Designing a minibinder for a DUF3806 domain-containing protein

The target is a DUF3806 domain-containing protein from Neorhodopirellula pilleata, possibly a single domain of the full protein. The site concerned is formed by several helices and their neighbouring loops, and it mixes nonpolar and charged side chains.

Target sequence: MFAFLLSLVGCAPSNKAGGSIEDSIRQLTSEDESYLNTKRAVFTRDSPDDVRARFKNALLGKGNMSLADDLEAIGVVFGDLIANDSPMTWVTVEFEGERMFAMTYPKTSVVLFPIAMIDKRARKGEVIDLPTLVSDTIATVERSIQNPEYQR

Starting binder, a minibinder of 90 residues: MISDETLERVLRVILKKKLPPLERYKFFQRLQLNKEVRKEVLAVAREVVEYFKKKLSGEDAEDPELEALFNQYSDEEKEEIKKILEEDEQ

Modelled complex:
């Protein structure tokens, strides 16, 4: 039974594609954790003391407007919020020869791709309320795992 | 006086012509994720929005930089801001 996947998983008819993604689940390596930490740090780089002047100057045309500079970092924080409010944990999985960050619900076949979920919605121009998306995602997963087919 | 929610609504109108859609999305998500950044951004927004409110009500207000910013917006955009501010006063 295929895990709970969002649209980033290619629907490829290759001989390797379509294997059991949950069988490729691997715990994060130290390099994986270091990478996620660099993304988490994006939101703590700026001193709050400097934000006021930088934002005002940028608004007046005297500087750079961006306060968030990495869409992947938003996706990592989204996954962290899910992990904070649920039993789900960060893992990696393999799809078509590429290791990807994912999240799994223990003792289930559920696999989520929080980074892809944010990236896809943001590129479509969707307005995303992160707290609502977190709670809706968790509720959907917890409802889904009531089905014995997702339990392992 | 002007609620934080109303400040953010007006700021969304102001930033439409300052940031591309993806950058606007990233900007507001950062505010949701970092309360200290949100606090400082809204302090600036309050200063700007209070100036705009004075201009829209016909009051005398003098700040050359904020006046230049105000004059970048069309009558339609200014009317949208005025409606948002009026809803807050109810």
């Amino acid at each position: 039974m295929f895990a709970f996947l969002l649209s980033l998983v290619g629907c490829a008819p290759s001989n390797k594609a379509g294997g059991s993604i949950e069988d490729s689940i691997r715990q994060l390596t130290s390099e994986d954790e270091s990478y996620l930490n660099t993304k988490r740090a994006v939101f703590t780089r700026d001193s709050p003391d400097d934000v006021r002047a930088r934002f005002k100057n940028a608004l007046l045309g005297k500087g750079n407007m961006s306060l968030a500079d990495d869409l992947e970092a938003i996706g990592v924080v989204f996954g962290d919020l899910i992990a904070n409010d649920s039993p789900m944990t960060w893992v990696t999985v393999e799809f078509e020869g590429e290791r990807m960050f994912a999240m799994t619900y223990p003792k289930t076949s559920v696999v989520l791709f929080p980074i892809a979920m944010i990236d896809k919605r943001a590129r479509k121009g969707e307005v995303i309320d992160l707290p609502t998306l977190v709670s809706d995602t968790i509720a959907t997963v917890e409802r889904s795992i009531q089905n014995p087919e997702y339990q392992r | 006086m002007i609620s934080d929610e109303t400040l953010e609504r007006v700021l969304r109108v102001i930033l439409k012509k300052k940031l591309p859609p993806l950058e606007r999305y990233k900007f507001f998500q950062r505010l949701q994720l970092n309360k200290e950044v949100r606090k400082e951004v809204l302090a600036v927004a309050r200063e700007v929005v209070e100036y705009f409110k004075k201009k829209l009500s016909g009051e005398d207000a003098e700040d050359p930089e904020l006046e230049a910013l105000f004059n970048q917006y069309s009558d339609e955009e200014k009317e949208e801001i005025k409606k948002i501010l009026e809803e807050d006063e109810q």

All structures and binding effects described here are computed, and none is measured. Each round makes one or more replacements in the working design, the best binder so far, and is judged against it. At the outset, the binder cannot be placed on the target with confidence.

1. After L69A, in the binder's fourth helix, predicted binding deteriorates. Alanine offers much less nonpolar surface than leucine, but neither version has a reliable position on the target, so no particular contact accounts for the loss. Leu69 stays.

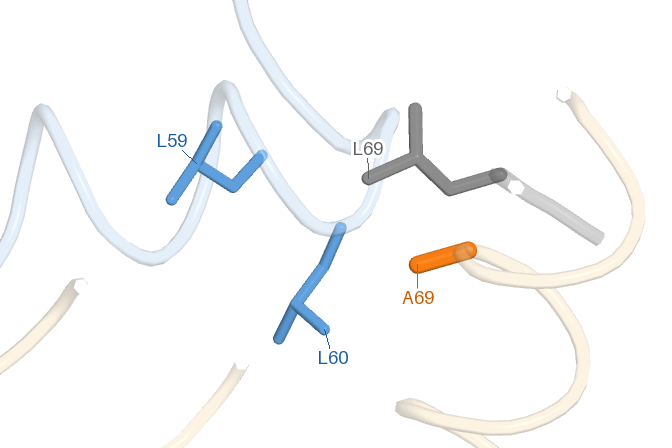
The L69A replacement near target Leu59 and Leu60, with the old side chain gray, the new one orange and target residues blue. Throughout, dashed lines are the polar contacts of just the one model drawn; the text follows the consensus of the predictions, so the two can differ.

2. The L19A/V37I/E47D variant is predicted to bind about as well as the working design. Binder Ala19, in a loop, rests against target Met65. In the third helix, Ile37 meets target Val51, while Asp47 finds no lasting partner. These contacts bring no overall advantage, and none of the replacements is kept.

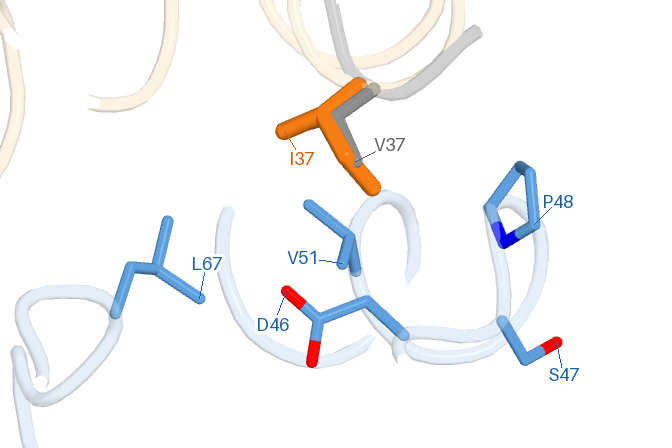
The V37I replacement with target Pro48, Val51 and Leu67.

3. With E47R, the modelled hold on the target loosens. The replacement reverses a charge on the binder's third helix. A positive side chain may be unwelcome here, although the placement is too uncertain, before and after, to show why. Glu47 remains.

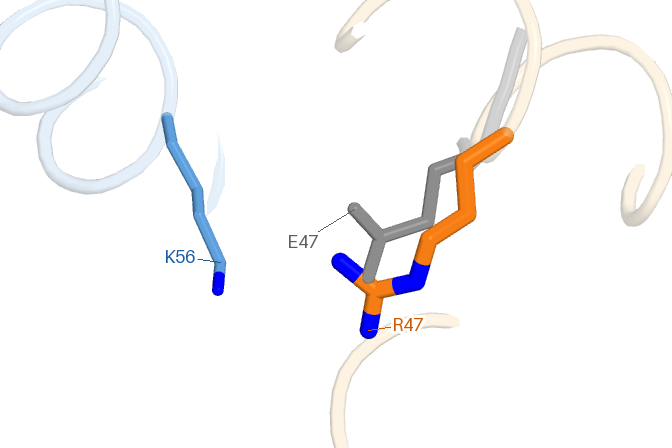
The E47R replacement near target Lys56.

4. Predicted binding after E47D alone remains comparable. Aspartate keeps the negative charge on a shorter side chain, and the binder still lacks a dependable position. Together with the previous round, this suggests that charge matters more than length here. The working design is unchanged.

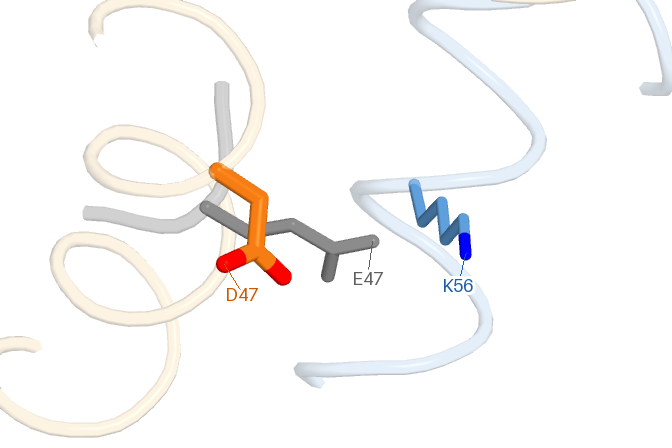
The E47D replacement near target Lys56.

5. The E36K/E47S/E65K variant is predicted to bind worse. It removes acidic groups from the binder's third and fourth helices and adds basic ones. The shift toward positive charge may be responsible, but there is no trustworthy complex to inspect, and no single replacement can be blamed. All are dropped.

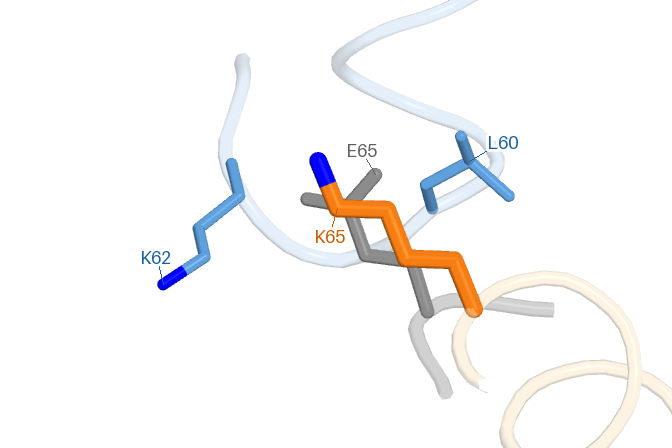
The E65K replacement near target Leu60 and Lys62.

6. With Y25F, in the binder's second helix, the computed hold tightens. Where the tyrosine version had no reliable placement, Phe25 settles among target Leu71, Ile118, Ala122 and Ile128. The two side chains differ only by a hydroxyl group, which is costly to bury without a hydrogen-bond partner. This nonpolar pocket probably prefers the bare ring for that reason. Y25F enters the working design.

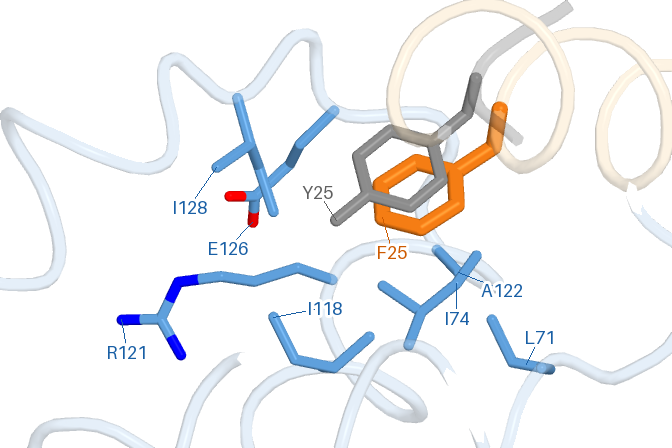
The Y25F replacement with target Leu71, Ile118, Ala122 and Ile128.

7. Predicted binding after L31A deteriorates. Neither leucine nor alanine at this second-helix position keeps a steady contact with the target. However, neighbouring binder Gln32 trades its hydrogen bonds to the backbone of target Ile128 and Leu130 for bonding with Asp129, and binder Lys18 leaves target Met65. Leu31 may therefore act indirectly, supporting the helix in a suitable position. It is retained.

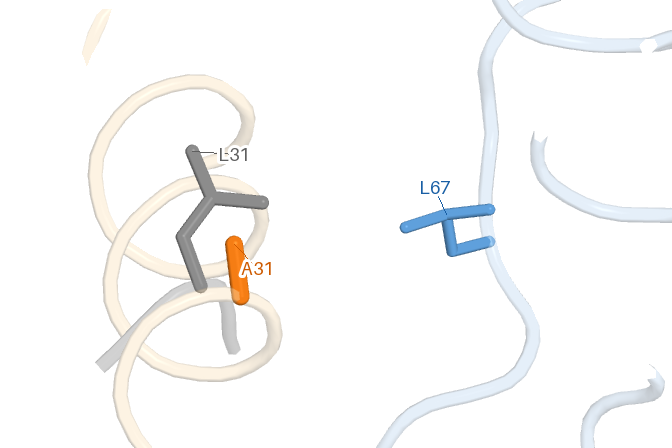
The L31A replacement near target Leu67.

8. The Q29M variant is predicted to bind better. Gln29, on the binder's second helix, lies against target Ile74 and Leu130 and forms a hydrogen bond to the backbone of Ile128. Methionine gives up that bond and packs against all of these residues. A flexible nonpolar chain appears to suit the aliphatic patch better than an amide does, even though binder Lys18 loses touch with target Met65. Q29M is carried forward.

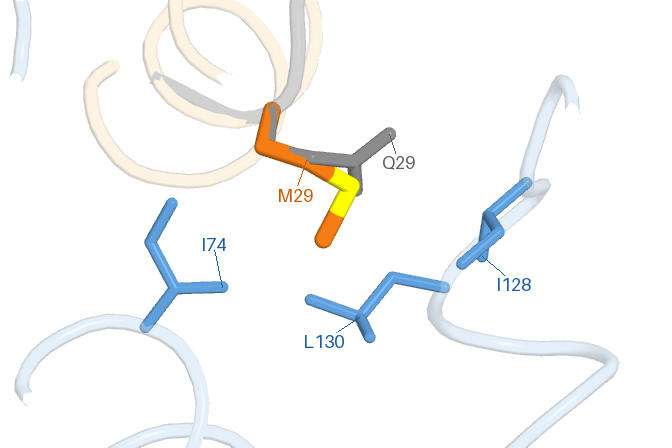
The Q29M replacement with target Ile74, Ile128 and Leu130.

9. With K26Q, the predicted hold is essentially unchanged. Binder Lys26, also on the second helix, packs against target Ala68, Asp69, Leu71 and Ile74. Glutamine keeps all but Ala68, and elsewhere binder Leu69 comes to rest on target Leu59. The carbon stem of the side chain seems to count for more than its charge. Lys26 stays.

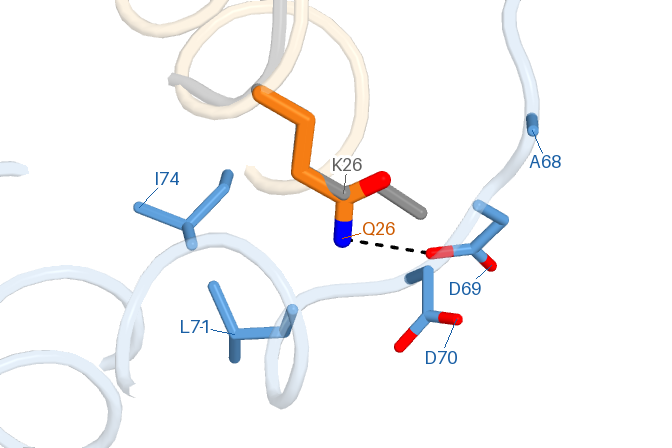
The K26Q replacement with target Ala68, Asp69, Leu71 and Ile74.

10. Computed binding after A43L remains comparable. Alanine at this position in the binder's third helix only grazes target Arg52, and leucine does no more. The added bulk makes no real contact and is not adopted.

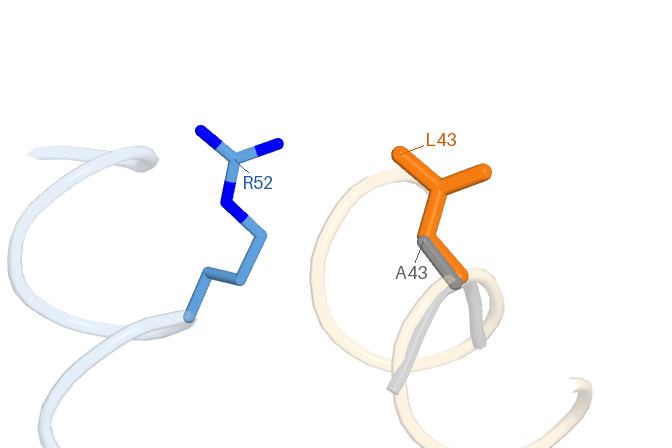
The A43L replacement near target Arg52.

11. The I14L variant is expected to bind about as well. The faint contact between Ile14, in the binder's first helix, and target Leu59 disappears, while binder Lys18 and Val48 move onto that residue. Binder Glu23 also approaches the like charge of target Asp69. These changes may offset one another, and Ile14 remains.

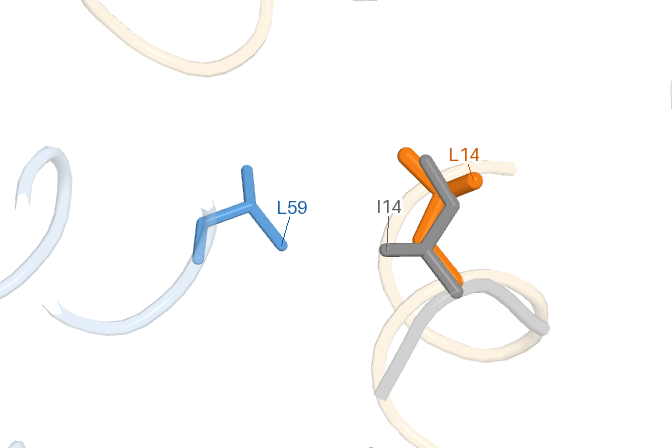
The I14L replacement near target Leu59.

12. With A43Y, the modelled hold tightens. Binder Tyr43 packs against target Arg52, which alanine and leucine only brush. A long side chain ending in a flat ring is a good partner for arginine, so reach and shape probably explain the difference. Binder Leu22 loses contact with target Ala122, but the balance is favorable and A43Y joins the working design.

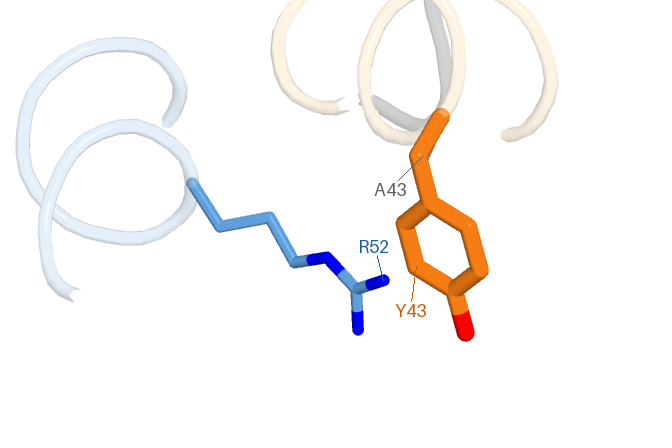
The A43Y replacement near target Arg52.

13. Predicted binding after E40K deteriorates. Glu40, on the binder's third helix, lies against target Pro48, Val51 and Arg52 and forms a salt bridge with the arginine. Lysine pairs with target Asp49 instead, but it leaves Val51 and puts a positive charge beside Arg52. Binder Tyr43 also loses its packing on Arg52. The new salt bridge, and a new contact between binder Val37 and target Pro48, apparently cannot repay this disruption. Glu40 is kept.

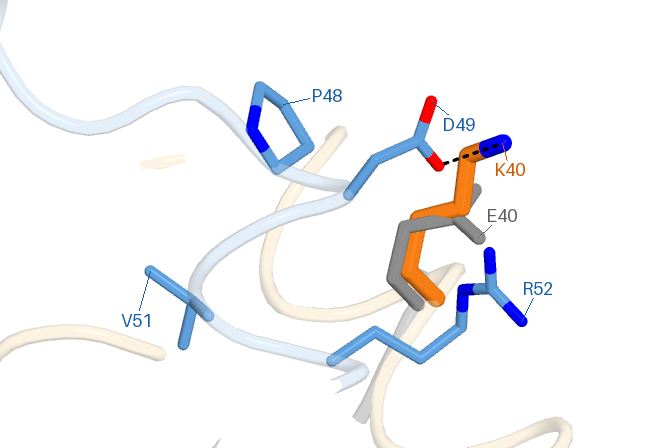
The E40K replacement with target Pro48, Asp49, Val51 and Arg52.

14. The K26Q variant, now made with Tyr43 present, is again predicted to bind about as well. Binder Lys26 touches target Asp69, Leu71 and Ile74, and glutamine retains all but Leu71. The position tolerates either long polar side chain, and the lysine stays.

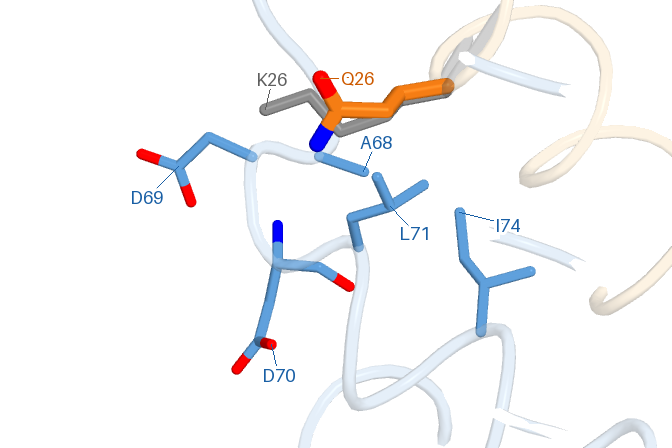
The K26Q replacement with target Asp69, Leu71 and Ile74.

15. With I14V/R30H/E65G, the computed hold tightens. In the binder's second helix, Arg30 packs against target Phe43 and Asp69 and forms a salt bridge with Asp46. Histidine keeps only Phe43, but adds packing on Leu67 and Ala68 and a hydrogen bond to the Ala68 backbone. Binder Val14, like isoleucine, just skims target Leu59. Binder Gly65 forfeits the glutamate's salt bridge with target Lys62 and most of its contact with Leu60. Elsewhere, binder Lys18 regains target Met65, and binder Val37 reaches target Leu67. This round alone cannot apportion the credit, and the replacements are carried forward together.

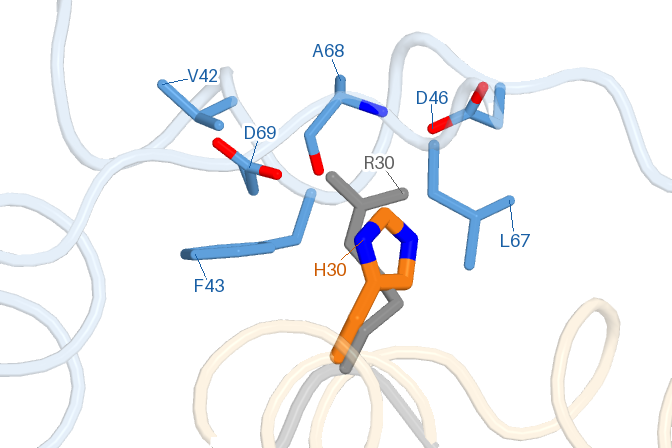
The R30H replacement with target Phe43, Asp46, Leu67, Ala68 and Asp69.

16. Predicted binding after H30R, which restores the arginine while keeping Val14 and Gly65, deteriorates. Binder Arg30 recovers the salt bridge with target Asp46 and touches Leu67, but loses Phe43, Ala68 and the backbone hydrogen bond. The contacts of binder Lys18 with target Met65 and of binder Val37 with target Leu67 also vanish. This isolates a contribution from histidine, whose compact ring probably seats the binder better against the target loop. His30 stays.

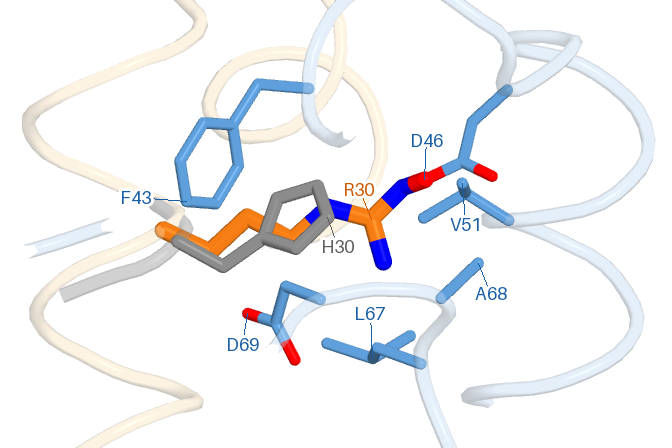
The H30R replacement with target Phe43, Asp46, Leu67 and Ala68.

The best design overall comes from round 15 and carries I14V/Y25F/Q29M/R30H/A43Y/E65G. It is predicted to bind far better than the starting design, and its interface is modelled with confidence.

Final binder: MISDETLERVLRVVLKKKLPPLERFKFFMHLQLNKEVRKEVLYVAREVVEYFKKKLSGEDAEDPGLEALFNQYSDEEKEEIKKILEEDEQ

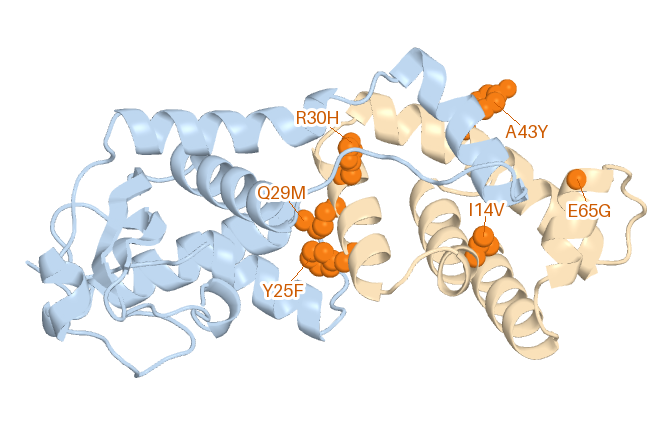
The whole final complex, with the target pale blue, the binder pale orange and side chains that differ from the start as orange spheres.

The predictions favor an interface carried by the binder's second and third helices. On the second, they favor a purely nonpolar ring at position 25 for the pocket of target Leu71, Ile118, Ala122 and Ile128, and methionine at 29 for Ile74, Ile128 and Leu130. Histidine at 30 packs against target Phe43 and Leu67 and bonds to the Ala68 backbone. Binder Phe27 and Leu33 extend the nonpolar face and Gln32 bonds to target backbone, although none of these was varied. Position 26 accepts lysine or glutamine.

On the third helix, the predictions favor acidic and aromatic partners for the target's basic residues. Binder Glu40 and Tyr43 share target Arg52, and binder Glu47 pairs with target Lys56 in the final model, which may explain the earlier preference for an acid there. Binder Val37, Val41 and Val44 cover target Val51 and Phe55.

The predictions disfavor a hydroxyl on the ring at binder position 25, arginine at 30 and positive charge at 40 or 47. They also disfavor trimming to alanine either Leu69, which finally rests on target Leu59, or Leu31, even though it makes no steady contact with the target.